Designing a minibinder for a polymerase beta nucleotidyltransferase domain

The target is a polymerase beta nucleotidyltransferase domain-containing protein from the bacterial division WOR-3, possibly a single domain of it.

Target sequence: MNLNETKQCLQNYFGTKTEILAAYLFGSACKGRMRKNSDIDIAVLIDADRGKKHLRYRIEISTDLSDLLKRRIDLVILNYSNLLIRAQVFETGLLVYERCSRSRALFQAASMSQYYDYKRYFQFHADILSSKIKEIGLG

Starting binder: MSEALERALKVGAVFFVALRERGMSEETVENFADTYLAELAQKYGVSEEDDELSEELYRLMEEAAQ

Computed backbone of the complex, before any changes:
Amino acid sequence: MNLNETKQCLQNYFGTKTEILAAYLFGSACKGRMRKNSDIDIAVLIDADRGKKHLRYRIEISTDLSDLLKRRIDLVILNYSNLLIRAQVFETGLLVYERCSRSRALFQAASMSQYYDYKRYFQFHADILSSKIKEIGLG
Amino acid sequence: MSEALERALKVGAVFFVALRERGMSEETVENFADTYLAELAQKYGVSEEDDELSEELYRLMEEAAQ
């Protein structure tokens, strides 16, 4: 199944899931470098806090998609992912489905702003703090 | 756990406590901590599945919070 066929399958599937605001392909699949038997990395943005049930939801969607695409699916829910994964998806991923452009854009802007704040904060201060901790023998 | 990884966790713990004490929201501090842990796990080849790094970081944060 090629990239265009995969996108169409995903658009059809996600169109039936009103809680999904956006979906992305990322990793090797989105760059046309999909290898035989490699996992397909899919990220979704959802519209509601699922609390402790988000793991069950992730498994449900990944199972549905694995059955649909006949490939192993790595599903990420962006709402519960760390900033590194969010940045990877937003910087290098392929948007394949979008139900609400405003909600997606706001989430993306907030996530990327926090990610760059994180990088600036730690890249600037990490070595100084590490030296200070070692020097005073904390630990 | 290696000495370098342990030192990195201490650096993070001190830093995240300082951010929290300066009024950064707990949600933002948690996002930064999760991201830092993911970077450390990748750098040192350590699994995140058993929460060992996360538990140690938050333990160190408790120690750093006076």

The site is largely helical, with target L83 and L84 beside an aromatic stretch of Y118, Y121, F122 and H125. The binder meets it with helices 1 and 2. Below, residues numbered up to 66 are the binder's, and higher numbers are the target's. All structures and outcomes here are computed predictions, and none comes from an experiment.

What does V14I+F32A, with a mutation in each helix, do to the starting design? It ranks lower. V14 only grazes I133, whereas F32 lies against L83, Q114, D117 and Y118. Losing that ring is the likelier cause, though the variant cannot be placed reliably.

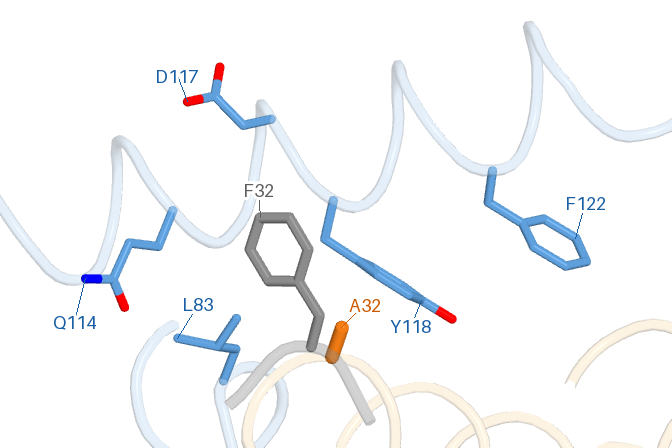
F32A near target L83 and Y118, with the old side chain gray, the new orange and target residues blue. Each close-up shows one of several predicted models, with close polar atoms joined by dashes; only those that persist from model to model count as bonds in the text.

How does K10F+F16I fare in helix 1? Predicted affinity decreases. K10 skims I133, L138 and G139, while F16 rests on F122, an aromatic pairing that isoleucine may not replace.

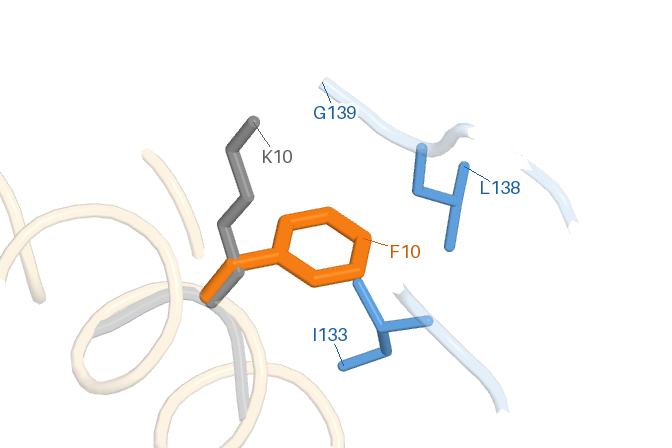
K10F, laid onto the earlier pose, near target I133, L138 and G139.

What follows from F15L+T35L? Computed binding goes down. In helix 1, F15 sits among Y121, F122, H125 and L129. In helix 2, T35 touches L83, L84 and Y118 and hydrogen-bonds to the L83 backbone. Leucine has neither ring nor hydroxyl, so either loss could matter.

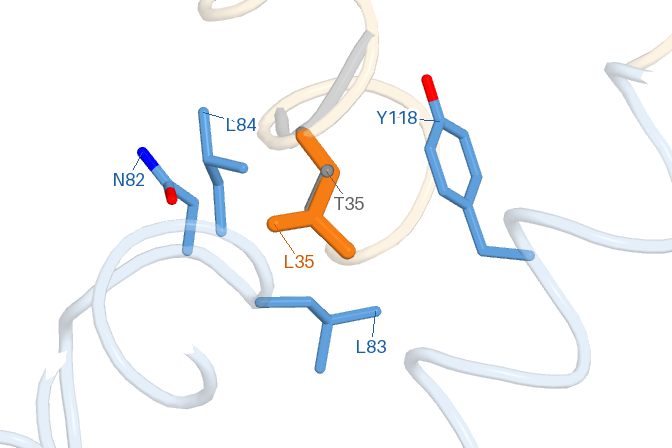
T35L, laid onto the earlier pose, near target L83, L84 and Y118.

Where does F32W+D51E rank? It ranks higher and becomes the working design. W32 keeps D117 and Y118, leaves L83 and Q114, and reaches Y121. Elsewhere, E39 gains a salt bridge with K119, and Q42 a hydrogen bond to Q88. Loop position 51 has no lasting target contact, so the broader ring spanning both tyrosines is the more plausible contributor.

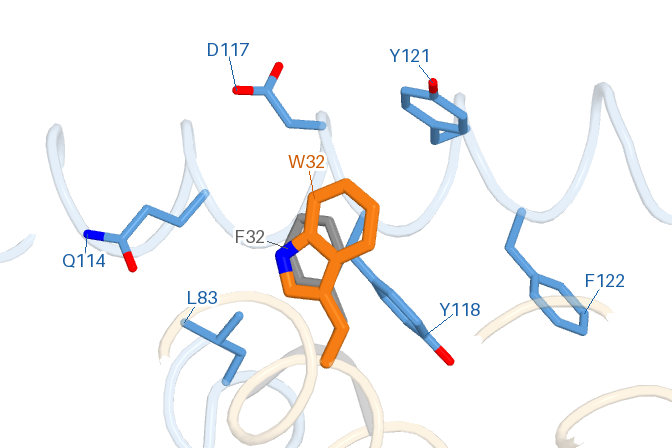
F32W beside target D117, Y118 and Y121.

What happens with F15Y+W32D? Predicted affinity decreases sharply, and no dependable pose emerges. Aspartate removes the ring against Y118 and Y121 and would bring a negative charge near target D117. The hydroxyl added at position 15 may also contribute.

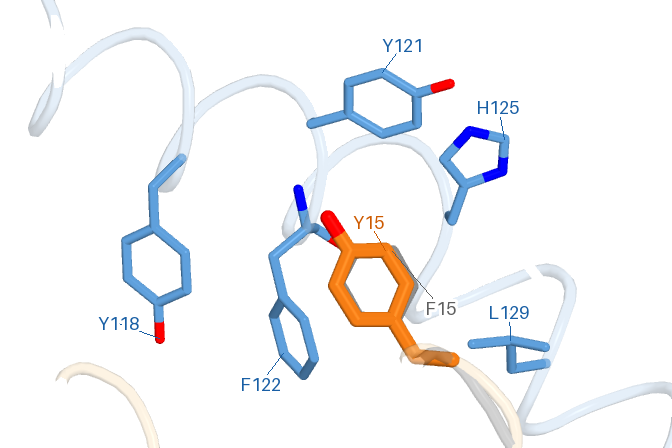
F15Y, laid onto the earlier pose, near target Y121, F122 and H125.

How does M24E+T35V compare with the working design? It ranks far lower. M24 lies in a loop without persistent target contact, while T35 nestles against L83, L84, Y115 and Y118. Valine is similar in shape but lacks the hydroxyl. Since T35 shows no hydrogen bond to the target in this working design, the contacts leave the large drop unexplained.

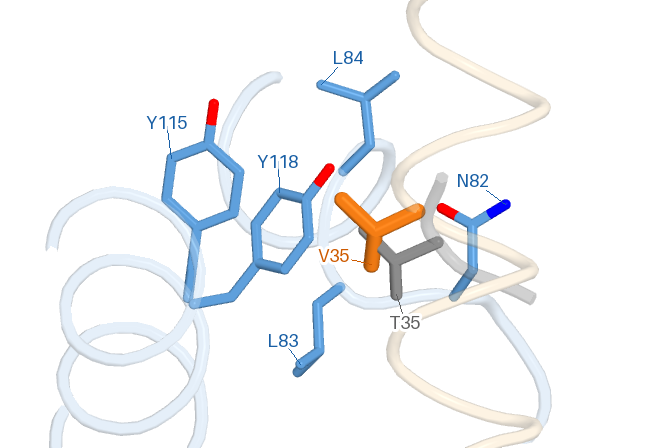
T35V beside target L83, L84, Y115 and Y118.

What is the effect of E39Q+Q42N in helix 2? The pair is predicted to be deleterious. E39 hydrogen-bonds to Y115 and Y118 and pairs with K119, while Q42 touches L84 and bonds to Q88. Neutralizing one side chain and shortening the other may disrupt this polar network.

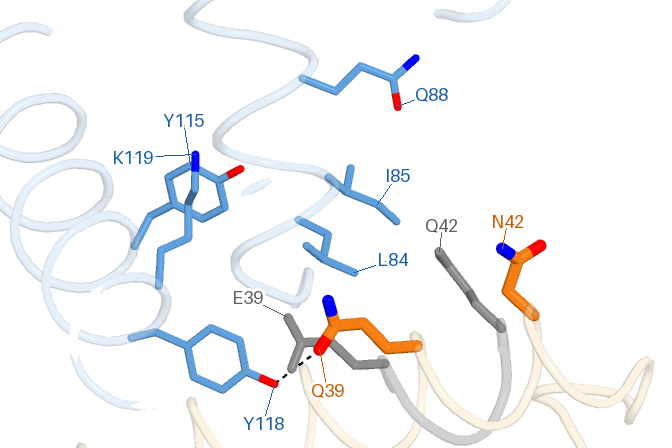
E39Q+Q42N beside target Q88, Y115, Y118 and K119.

What comes of R7I+F15Y in helix 1? Computed binding goes down. R7 only brushes K134, whereas F15 lies against Y121, F122, H125 and L129. Tyrosine's hydroxyl may fit poorly there, but neither variant containing it tests it alone.

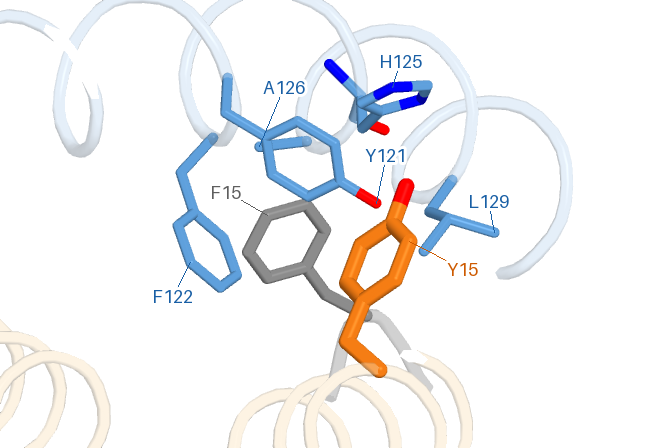
F15Y beside target Y121, F122, H125 and L129.

How does E39A do on its own? It ranks lower. Alanine can form neither the hydrogen bonds to Y115 and Y118 nor the salt bridge with K119, and offers L84 less surface. This single mutation suggests that glutamate's reach and polar tip are useful here.

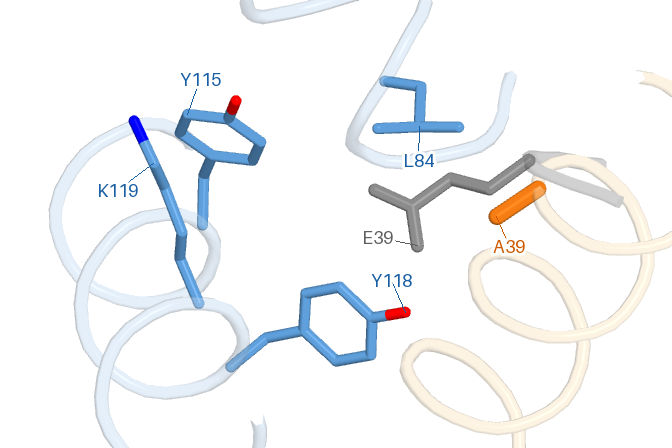
E39A beside target L84, Y115, Y118 and K119.

What does W32L+Y36M do in helix 2? Predicted affinity decreases greatly. W32 covers D117, Y118 and Y121, and Y36 leans on F122. Both replacements are hydrophobic, yet the pose becomes uncertain, suggesting that a flat ring matters at one or both positions.

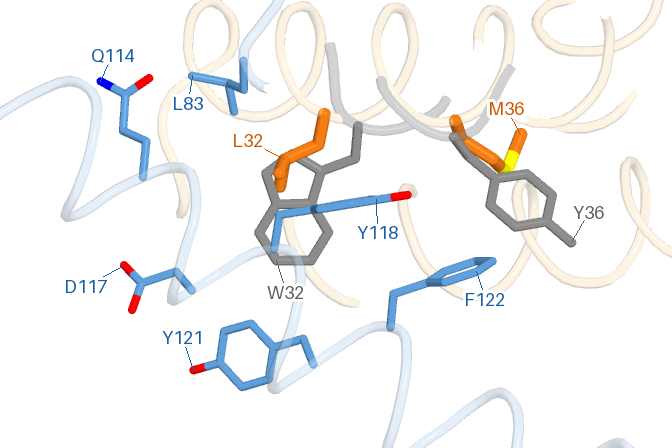
W32L+Y36M beside target Y118, Y121 and F122.

What results from F15H+E48D? Computed binding goes up markedly, making this the working design. H15 retains Y121, F122 and H125, releases L129 and adds a hydrogen bond to Y121. The binder shifts, losing the links from E39 to K119 and from Q42 to Q88. Loop position 48 makes no stable target contact, so histidine, a smaller ring that can also hydrogen-bond, probably explains the gain.

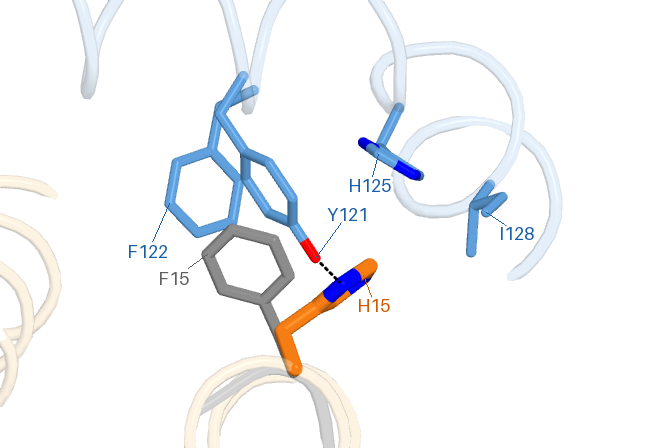
F15H near target Y121, F122 and H125, with the old binder laid onto the new pose.

Where does L19I+K43L stand? It ranks lower. Position 19 in helix 1 touches Y121 with either side chain, and L43 in helix 2 reaches I133, where K43 had no regular partner. These contacts do not explain the result, and an added contact is no guarantee of progress.

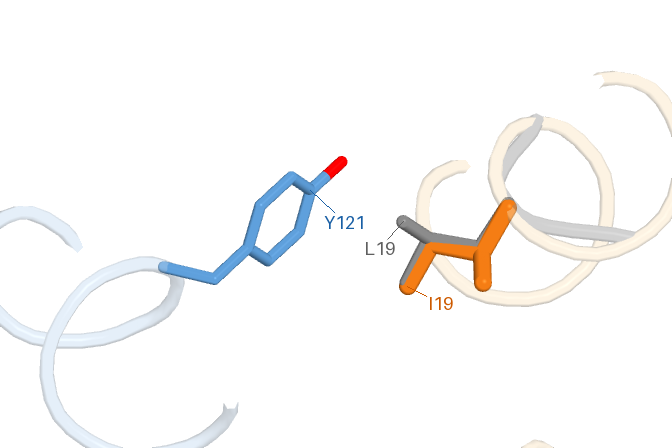
L19I near target Y121, with the old binder laid onto the new pose.

How does the design respond to W32M+T35S? The change is predicted to be strongly deleterious. Methionine lacks the broad face that W32 presents to Y118 and Y121. Serine could keep the hydrogen bond that T35 now makes to the L83 backbone, but loses a methyl group. Both mutations may thin the packing.

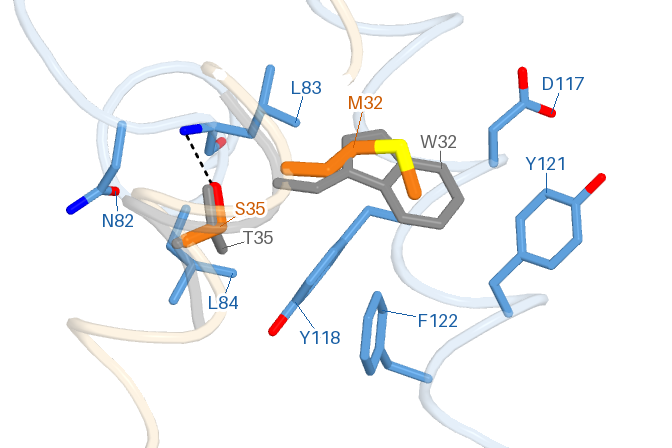
W32M+T35S beside target L83, L84, Y118 and Y121.

What does N31I do alone in helix 2? Predicted affinity increases, and the mutation joins the working design. N31 touches L83 and hydrogen-bonds to Q114, while I31 keeps only L83. A nonpolar partner for that leucine appears to be worth more than the hydrogen bond.

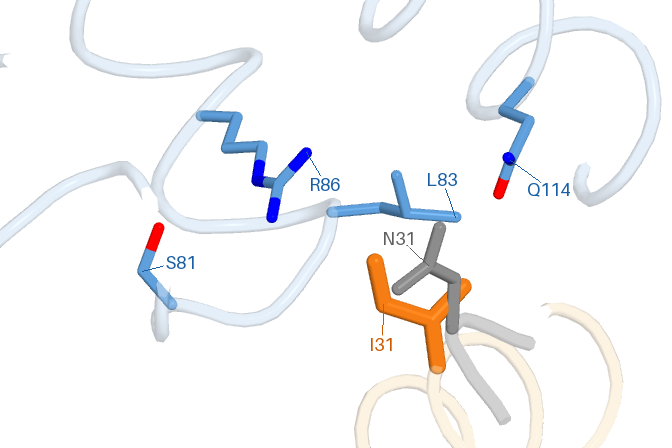
N31I beside target L83 and Q114.

How does H15F+I31V fare? It ranks much lower. Phenylalanine regains L129 but gives up the hydrogen bond to Y121, and the bond from the Y36 backbone to Y118 also disappears. V31 still meets L83. The lost bonds are a likely cause, though valine's smaller size may contribute.

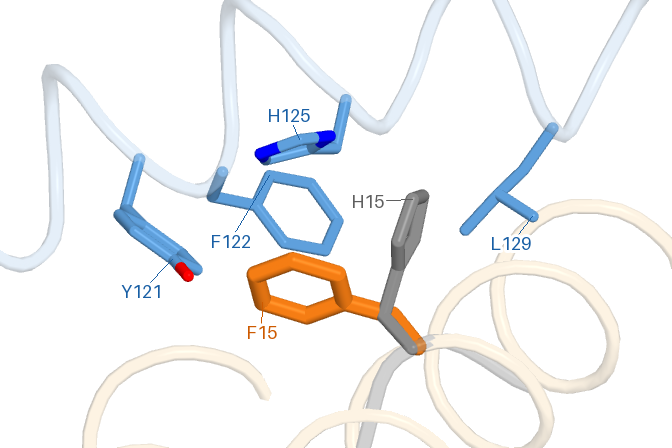
H15F near target Y121 and L129, with the old binder laid onto the new pose.

What follows from L19D+Y36E? Computed binding goes down steeply, leaving no trustworthy pose. L19 rests on Y121 and Y36 on F122. Carboxylates are costly to remove from water and probably make poor partners for those rings.

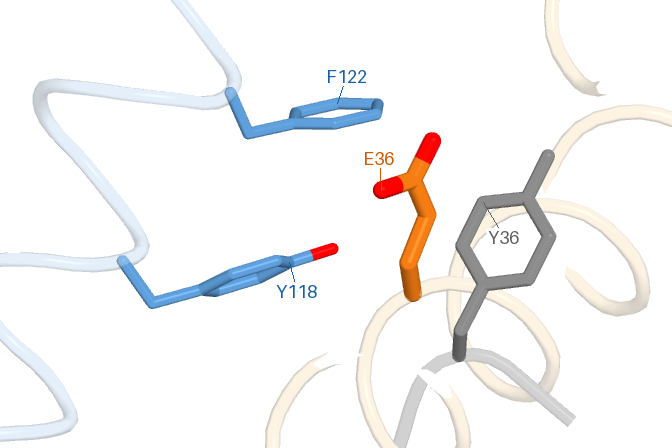
Y36E beside target Y118 and F122.

What happens with H15F+I31N? Predicted affinity decreases substantially. N31 recovers its hydrogen bond to Q114 and E39 its salt bridge with K119, while F15 reaches L129, V11 meets I133 and A38 meets L84. However, the bonds from position 15 to Y121 and from the Y36 backbone to Y118 vanish, and F16 leaves F122. The grip on the central aromatic residues seems to outweigh the gains around them.

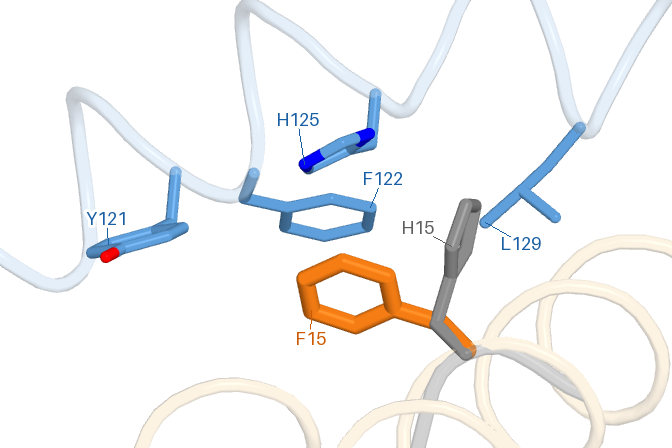
H15F near target Y121, F122 and H125, with the old binder laid onto the new pose.

The best design overall carries F15H+N31I+F32W+E48D+D51E. It ranks far higher than the start, and its interface is predicted with confidence.

Final binder: MSEALERALKVGAVHFVALRERGMSEETVEIWADTYLAELAQKYGVSDEDEELSEELYRLMEEAAQ

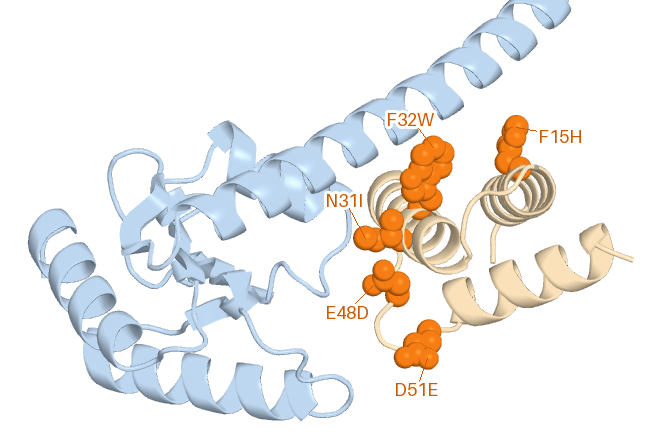
The final complex, with the target pale blue, the binder pale orange and side chains that differ from the start as orange spheres.

The predictions favor a binder that covers target Y118, Y121 and F122 with rings and well-placed hydrogen bonds. On helix 1, that means histidine at 15 bonding to Y121, supported by phenylalanine at 16 and leucine at 19. On helix 2, it means isoleucine at 31 against L83, tryptophan at 32 across Y118 and Y121, threonine at 35 bonding to the L83 backbone, tyrosine at 36 against F122, and glutamate at 39 bonding to Y118. Only positions 31 and 39 are tested singly, so the other preferences are inferred from pairs, and the loop mutations at 48 and 51 may be passengers.

The predictions disfavor non-aromatic side chains at 32, acidic residues facing the target's rings at 19, 32 or 36, and replacing T35 or E39. They also suggest that outlying contacts with K119, L129 or I133 are not worth pursuing at the expense of the aromatic center.